The target is an ABM domain-containing protein from the Hyaloscypha hepaticicola/Rhizoscyphus ericae species complex.

Target sequence: MAQIASTCEAGTIITLNAWVDPSNCEKYLKLFEPIAAELRKHPENLFTAICVNPTDPGHIRIVHGWSKDSAWFFETFVNGNESFQSFNAETAPMWIKPRVIEHFDRYVEG

Starting binder sequence: SKEEAADIKKVLEKAAKKNKKEQIKLLRELLKKYGKGSPLLKKVLIKMFETQEDGKYNYEAAIELLEEQ

The two are predicted to dock like this:
């Protein structure tokens, strides 16, 4: 069973919003599936969710959370992750507007 | 600090002119030097990540952020 992330864990949340023509939505999602699987292999990955907007076909939101801080994330992934670069290159022709990528610290409740 | 911002800016200006391999090396050196203790470096890296184009870090956006400090 997948473990649900608790509200007591510090870390970081990354969000990515992409907008593609609705006819490309399924293709985009299928291309992302192996990326999501790669992310989930890391013990630091609290969750990776692939979401679609039910009222805006072609609007995809990917949300992933990590038990480590942003410095760890940048050092681990952005500094050499070829899978993300290949995915971005393959999907960029599908975008109908620029993606929005955001980075948040997790708030620890208590 | 003003000194920290100037140091980070110089490194990013250098990195912006280098190939990807050298850029990664310079960014790692910044992470090692300032690490988790630098709110400014964190802000800069987040800016570079959030404004990336075609899978490439946006050094200009990060440099502009540092100039506002």
């Amino acid at each position: 069973m997948a473990q649900i992330a608790s509200t007591c864990e510090a870390g970081t949340i990354i969000t990515l919003n992409a907008w593609v023509d609705p006819s490309n939505c399924e293709k985009y999602l299928k291309l992302f599936e192996p990326i999501a699987a790669e992310l989930r292999k890391h013990p630091e990955n609290l969750f990776t969710a692939i979401c679609v907007n039910p009222t805006d076909p072609g609007h995809i939101r990917i949300v992933h959370g990590w038990s480590k801080d942003s410095a760890w994330f940048f050092e681990t992934f952005v500094n050499g992750n070829e899978s993300f670069q290949s995915f971005n290159a393959e999907t960029a022709p599908m975008w109908i507007k620029p993606r929005v990528i955001e980075h948040f610290d997790r708030y620890v409740e208590g | 600090s003003k000194e920290e911002a100037a140091d980070i800016k110089k490194v990013l200006e250098k990195a912006a002119k280098k190939n990807k391999k050298e850029q990664i090396k310079l960014l790692r050196e910044l992470l090692k030097k300032y690490g988790k203790g630098s709110p400014l470096l964190k802000k800069v890296l987040i800016k570079m990540f959030e404004t990336q184009e075609d899978g490439k870090y946006n050094y200009e956006a990060a440099i502009e952020l540092l100039e506002e400090q």

All structures and binding outcomes here are computed predictions, not experimental measurements.

How do L31H and Y57W together change affinity for the target?

Prediction: They probably lower it. In the starting binder, our template, Leu31 in helix 2 rests against the target's Glu75, and the loop residue Tyr57 against its Val78. The variant cannot be placed reliably on the target. Both new side chains are bulkier, and either could be responsible.

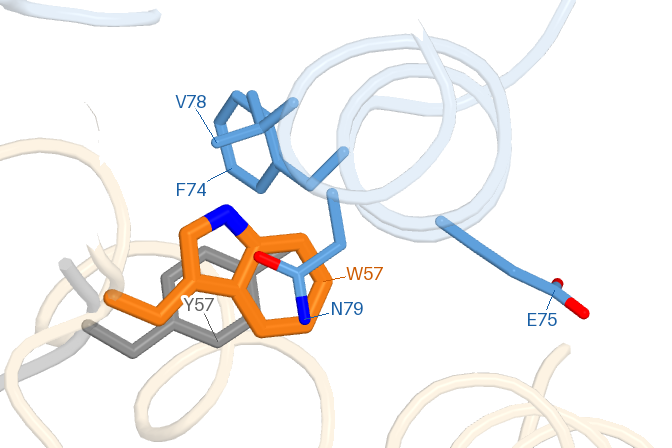
Y57W near the target's Val78 and Asn79, with the old side chain gray, the new one orange and target residues blue. Throughout, dashed lines are the polar contacts of just the one model drawn; the text counts only contacts that most of the models share.

Does E50Y compromise binding?

Prediction: Yes, binding is compromised. The template's Glu50, in helix 3, touches the target's Glu102 and hydrogen-bonds to the backbone of its His103. The variant's position on the target is uncertain, but a rigid tyrosine ring may be unable to reproduce that bond.

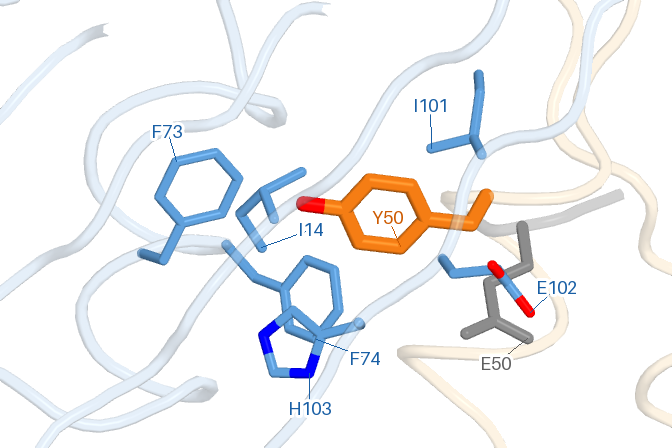
E50Y overlaid on the template's pose, near the target's Glu102 and His103.

Is F49A expected to increase affinity?

Prediction: No, a decrease is expected. The binder's Phe49 reaches from helix 3 into a hydrophobic patch formed by the target's Ile14, Phe73, Phe74, Val78 and Ile101. No dependable complex emerges with alanine, whose methyl group presumably leaves that space unfilled.

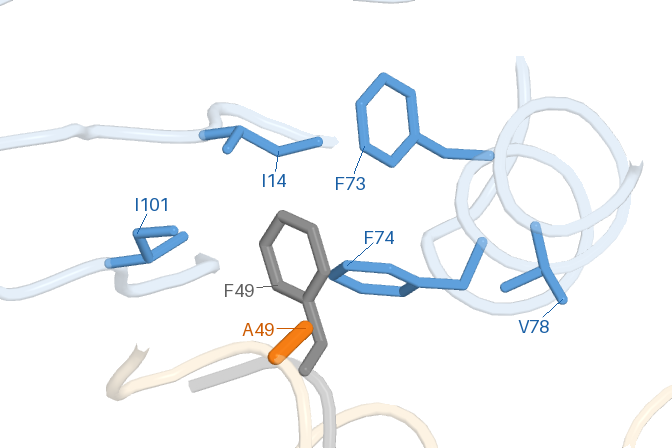
F49A among the target's Ile14, Phe73, Phe74, Val78 and Ile101.

Up, down or flat: binding after L31N and Q52L?

Prediction: About flat, so the template stays. Binder Asn31 keeps leucine's contact with the target's Glu75 and adds a hydrogen bond to the backbone of its Ala71. In the loop, Leu52 meets target Asn88 and Trp95, whereas Gln52 met Ile101. Elsewhere, binder Lys20 gains a salt bridge to target Glu82, Ile24 reaches Gly80, and Phe49 forms a backbone hydrogen bond to Arg99. These new contacts bring no net predicted gain.

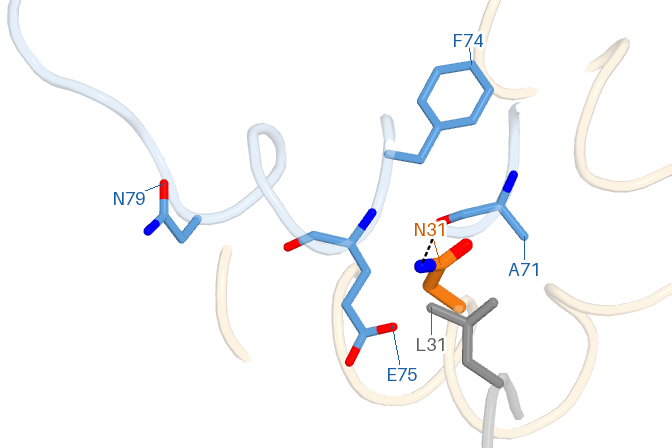
L31N beside the target's Ala71, Phe74 and Glu75.

Do L31K and E50D send binding up, send it down or leave it flat?

Prediction: Down. The binding geometry is unresolved. Lysine at binder position 31 might seem a good partner for the target's Glu75, but it replaces a compact nonpolar contact. Meanwhile, aspartate at 50 may be too short to reach the target's His103 backbone. The two effects cannot be separated.

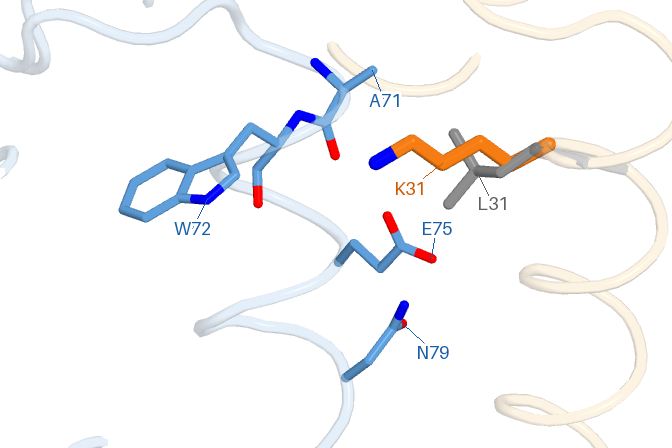
L31K overlaid on the template's pose, near the target's Ala71 and Glu75.

Which binds more tightly, the template or the design with K36R and I46S?

Prediction: The template. Its loop residue Lys36 only grazes the target's Asp69, while Ile46 in helix 3 sits against target Phe74 and His103. The variant finds no convincing placement. Arginine preserves the charge, so losing nonpolar bulk to serine is the likelier cause, though neither mutation is tested alone.

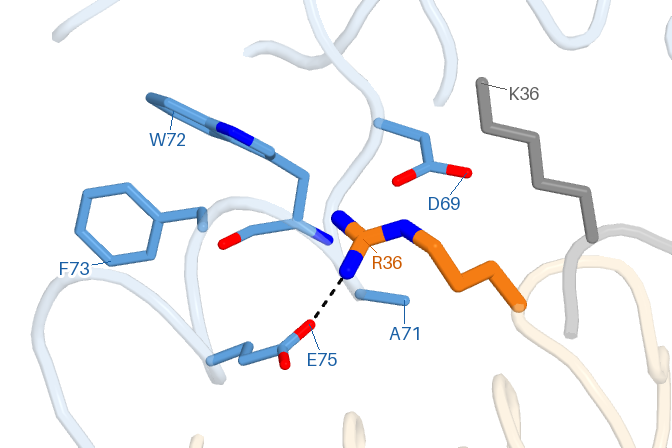
K36R near the target's Asp69, Ala71 and Trp72.

How do E50D and G55L change affinity?

Prediction: They probably lower it. The model cannot settle on a complex. Aspartate again shortens the binder side chain that bonds to the target's His103. Binder Gly55 lies only at the fringe of target Gln85 and Asn88, but leucine could restrict the shape of its loop. Either change might matter.

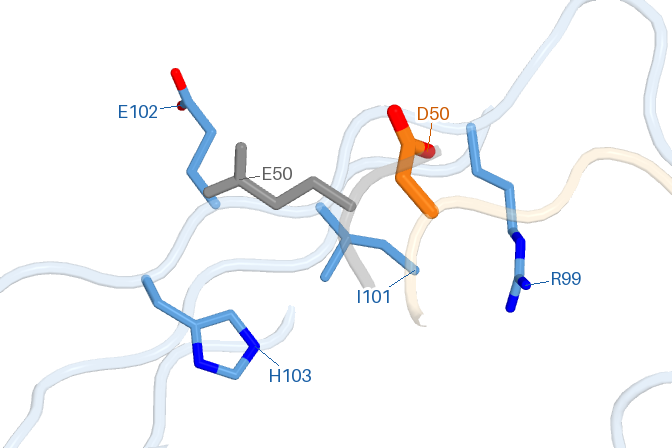
E50D near the target's Ile101, Glu102 and His103.

Do R28P and I46L compromise binding?

Prediction: Yes, binding weakens, and the variant has no trustworthy pose. Binder Arg28 only brushes the target's Asn79, but proline is likely to disrupt helix 2. That possibility prevents a clean reading of whether leucine can replace Ile46 against target Phe74 and His103.

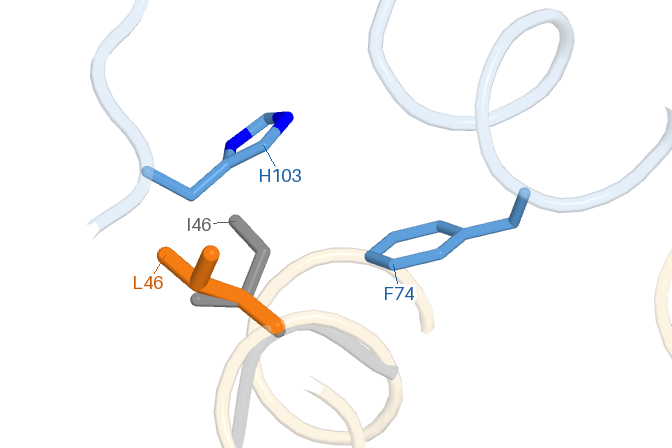
I46L overlaid on the template's pose, beside the target's Phe74 and His103.

Is I24V expected to increase affinity?

Prediction: Yes, an increase is expected. In helix 2, Ile24 leans on the target's Asn79, whereas the smaller Val24 contacts its Val78. Binder Leu27 now reaches Val78 as well. Removing a methyl group may let the helix settle against this nonpolar side chain. The I24V design becomes the template.

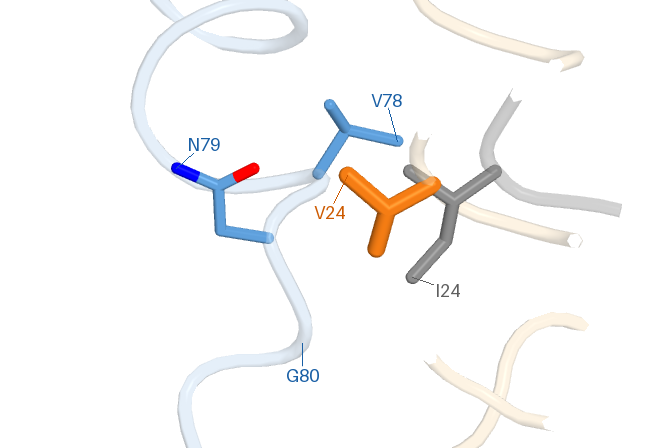
I24V beside the target's Val78, Asn79 and Gly80.

Up, down or flat: binding after I46D and E53K?

Prediction: Sharply down. The binder's Ile46 lies against target Phe74 and His103, while its loop residue Glu53 has no consistent partner. The variant cannot be positioned with confidence. A carboxylate facing an aromatic surface looks costly, though the charge reversal at 53 could contribute.

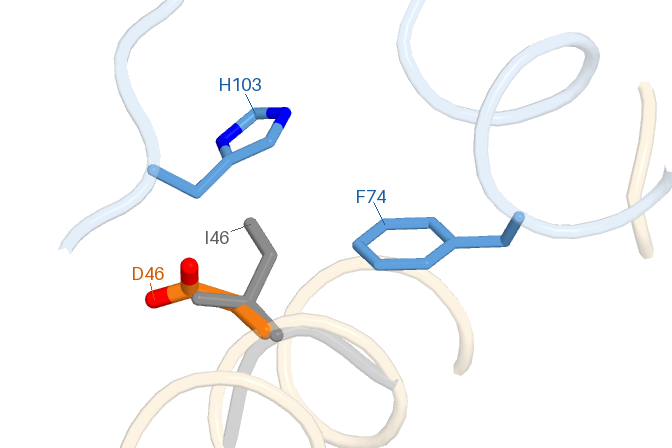
I46D from the double mutant, overlaid on the template's pose near the target's Phe74 and His103.

Does I46D alone send binding up, send it down or leave it flat?

Prediction: Sharply down, again without a reliable complex. This mutation is therefore enough for a large loss without E53K. Aspartate probably gives up isoleucine's nonpolar contact with the target's Phe74 and also pays for shielding a charge from water.

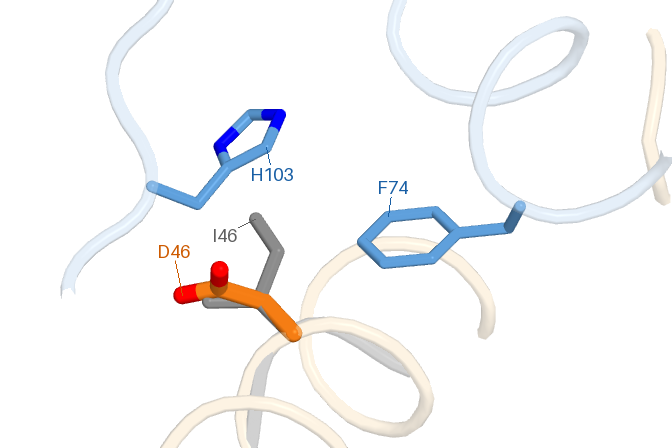
I46D alone, overlaid on the template's pose near the target's Phe74 and His103.

Which binds more tightly, the D54Y design or the template?

Prediction: The template, by a wide margin. Its loop residue Asp54 makes only glancing contact with the target's Gln85, Asn88 and Ala92, and the variant's placement is uncertain. Such light contacts do not explain so large a loss.

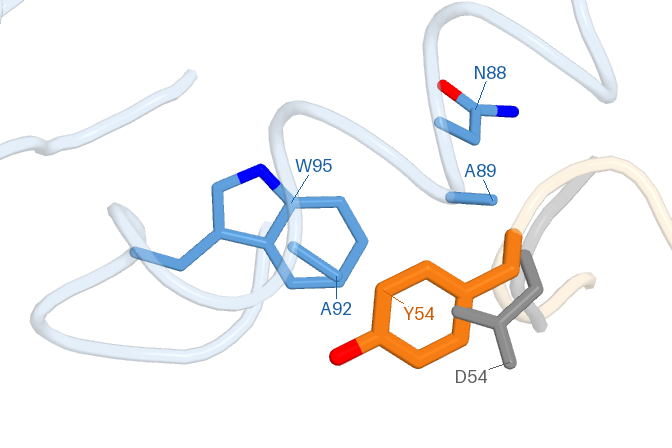
D54Y overlaid on the template's pose, near the target's Asn88, Ala92 and Trp95.

How do R28N and L31F change affinity?

Prediction: They probably lower it greatly. Both positions in helix 2 face the target's Glu75, Arg28 loosely and Leu31 closely. No credible pose is found. Asparagine removes a positive charge near that glutamate, and phenylalanine may crowd it, so the cause remains open.

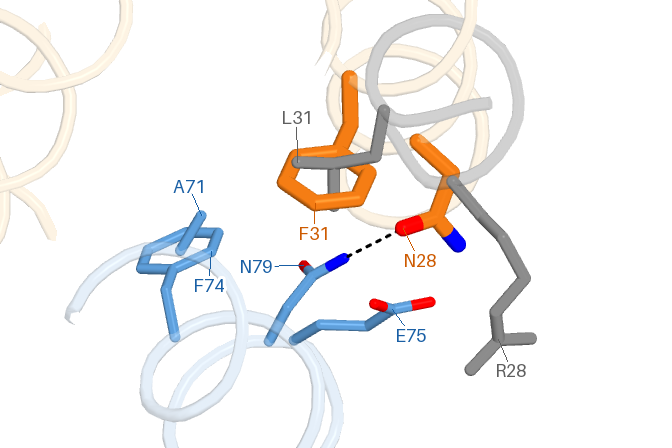
R28N and L31F near the target's Ala71, Phe74, Glu75 and Asn79.

Do V24T and E50W compromise binding?

Prediction: Yes, binding is compromised, and the arrangement of the complex is unclear. Threonine puts a hydroxyl where binder Val24 meets the target's nonpolar Val78. Tryptophan replaces Glu50, which touches target Ile101 and Glu102 and bonds to the His103 backbone. Both are plausible liabilities.

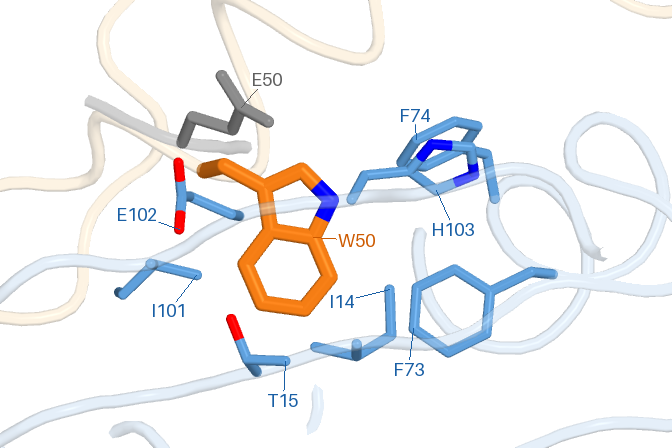
E50W overlaid on the template's pose, near the target's Ile101, Glu102 and His103.

Is L31H by itself expected to increase affinity?

Prediction: No, a large decrease is expected. Binder Leu31 rests on the target's Glu75, and with histidine there is no well-defined complex. Because the mutation is now isolated, it can take the blame on this template. A flat, rigid ring may fit the space poorly.

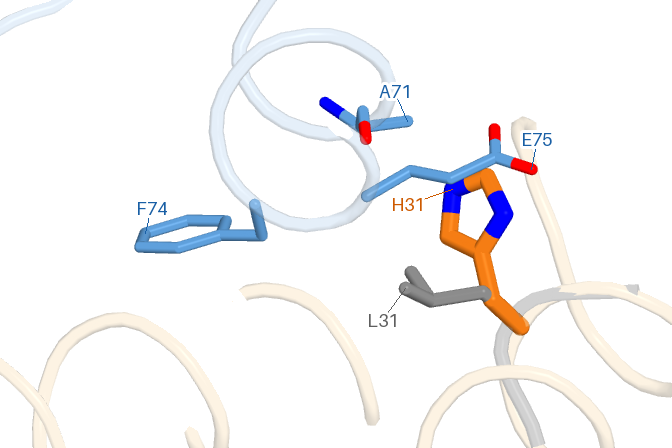
L31H overlaid on the template's pose, near the target's Ala71, Phe74 and Glu75.

Up, down or flat: binding after K42I and L45F?

Prediction: Strongly up. Both mutations are in helix 3. Binder Lys42 formed a salt bridge with the target's Asp105; Ile42 instead nestles against its Ala71, Phe74 and His103. Phe45 keeps leucine's contact with target Phe74, now using an aromatic ring.

Neighboring binder residues shift too. Ile46 gains target Ile101, while Phe49 trades Ile14 and Ile101 for Phe77 and a backbone hydrogen bond to Arg99. Binder Glu50 leaves target Glu102. Fuller nonpolar coverage of Phe74 plausibly outweighs the lost salt bridge, although neither mutation can be credited alone. Both join I24V in the new template.

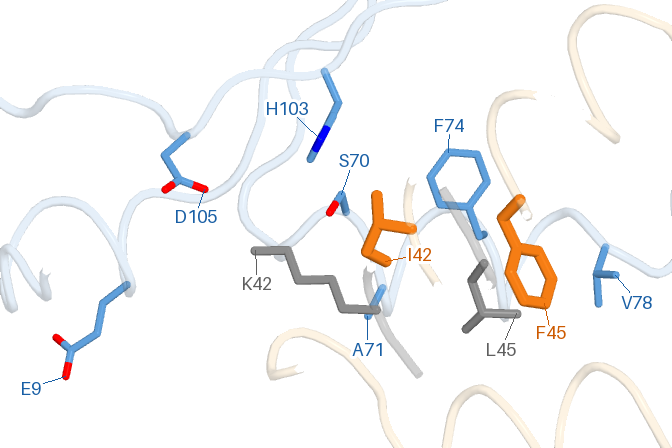
K42I and L45F near the target's Ala71, Phe74, His103 and Asp105.

Does L31M send binding up, send it down or leave it flat?

Prediction: Sharply down. Binder Leu31 now touches the target's Ala71, Phe74 and Glu75, and methionine keeps Ala71 and Glu75 but loses Phe74. New contacts from binder Lys20 to target Gln85, Phe45 to Val78 and Glu50 to Val100 do not compensate. Being hydrophobic seems insufficient here, and leucine's compact shape may matter.

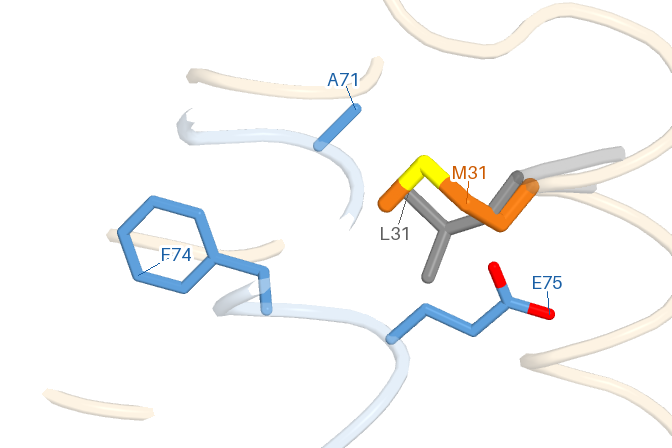
L31M beside the target's Ala71, Phe74 and Glu75.

Which binds more tightly, the template or the design with K36Q and E50R?

Prediction: The template, by far. Its Lys36 lies against the target's Asp69, and its Glu50 touches target Ile101 and makes a backbone hydrogen bond with Arg99. The variant has no dependable placement. Glutamine removes a positive charge beside Asp69, while arginine adds one near Arg99, and either could be unfavorable.

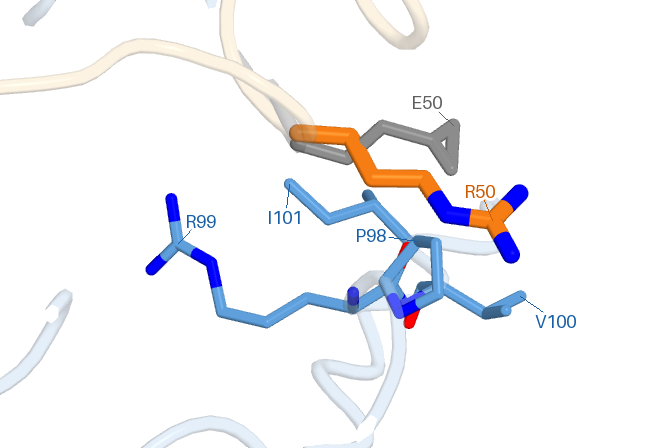
E50R overlaid on the template's pose, near the target's Arg99, Val100 and Ile101.

How do F49L and Q52F change affinity?

Prediction: They probably lower it greatly. Binder Leu49 retains the target's Phe74, Val78 and the backbone bond to Arg99, and gains Ile101, but loses Phe73 and Phe77. Binder Phe52 spreads over target Gln85, Asn88, Ala89 and Trp95, giving up glutamine's hydrogen bonds to Asn88 and Arg99.

Helix 2 also rearranges. Its Val24 gains contacts with target Asn79 and Gly80, but Leu27 and Arg28 leave Val78, and Arg28 exchanges its bond to the Glu75 backbone for a salt bridge with the same residue. The lost aromatic contacts and hydrogen bonds may both contribute.

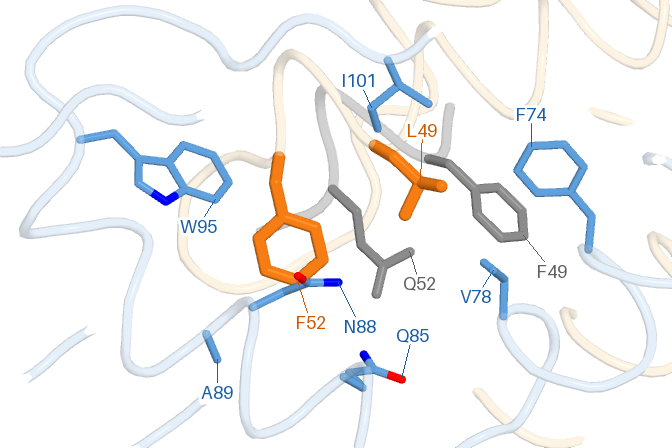
F49L and Q52F among the target's Phe74, Val78, Asn88, Trp95 and Ile101.

The best design overall carries I24V, K42I and L45F, and is predicted to bind far better than the starting binder, with a confidently modelled interface.

Final binder sequence: SKEEAADIKKVLEKAAKKNKKEQVKLLRELLKKYGKGSPLLIKVFIKMFETQEDGKYNYEAAIELLEEQ

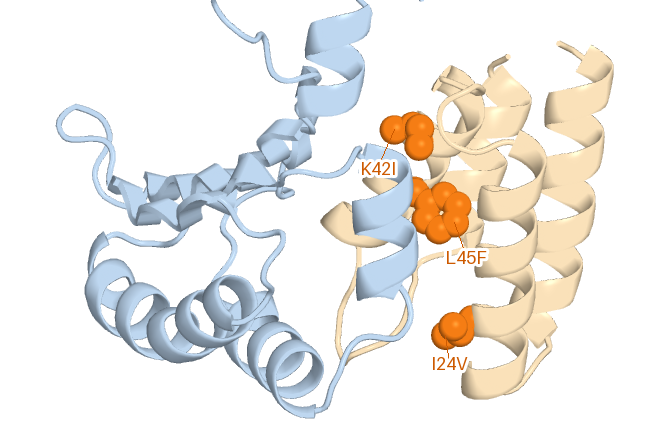
The whole final complex, with the target pale blue, the binder pale orange and side chains that differ from the start shown as orange spheres.

The predictions favor a binder that covers the target's Phe74 and Val78 with well-fitted nonpolar side chains. From helix 3, Ile42, Phe45, Ile46 and Phe49 gather around target Phe74, with the ring of Phe49 also reaching Phe73, Phe77 and Val78. From helix 2, a small Val24 and its neighbor Leu27 meet target Val78, while Leu31 fits against Ala71, Phe74 and Glu75.

Polar residues border this core. Binder Lys20, Arg28 and Tyr57 hydrogen-bond to the target backbone at Asn79, Glu75 and Val78, respectively. Binder Glu50 and Gln52 make backbone bonds with target Arg99, and Gln52 also bonds to Asn88. Glutamate is the safest choice at 50, since every design that replaces it is predicted to bind less well.

The clearest things to avoid in the binder are aspartate at 46, alanine at 49, histidine or methionine at 31, and tyrosine at 50 or 54. The predictions favor a close fit around the target's Phe74, even at the price of the salt bridge to its Asp105.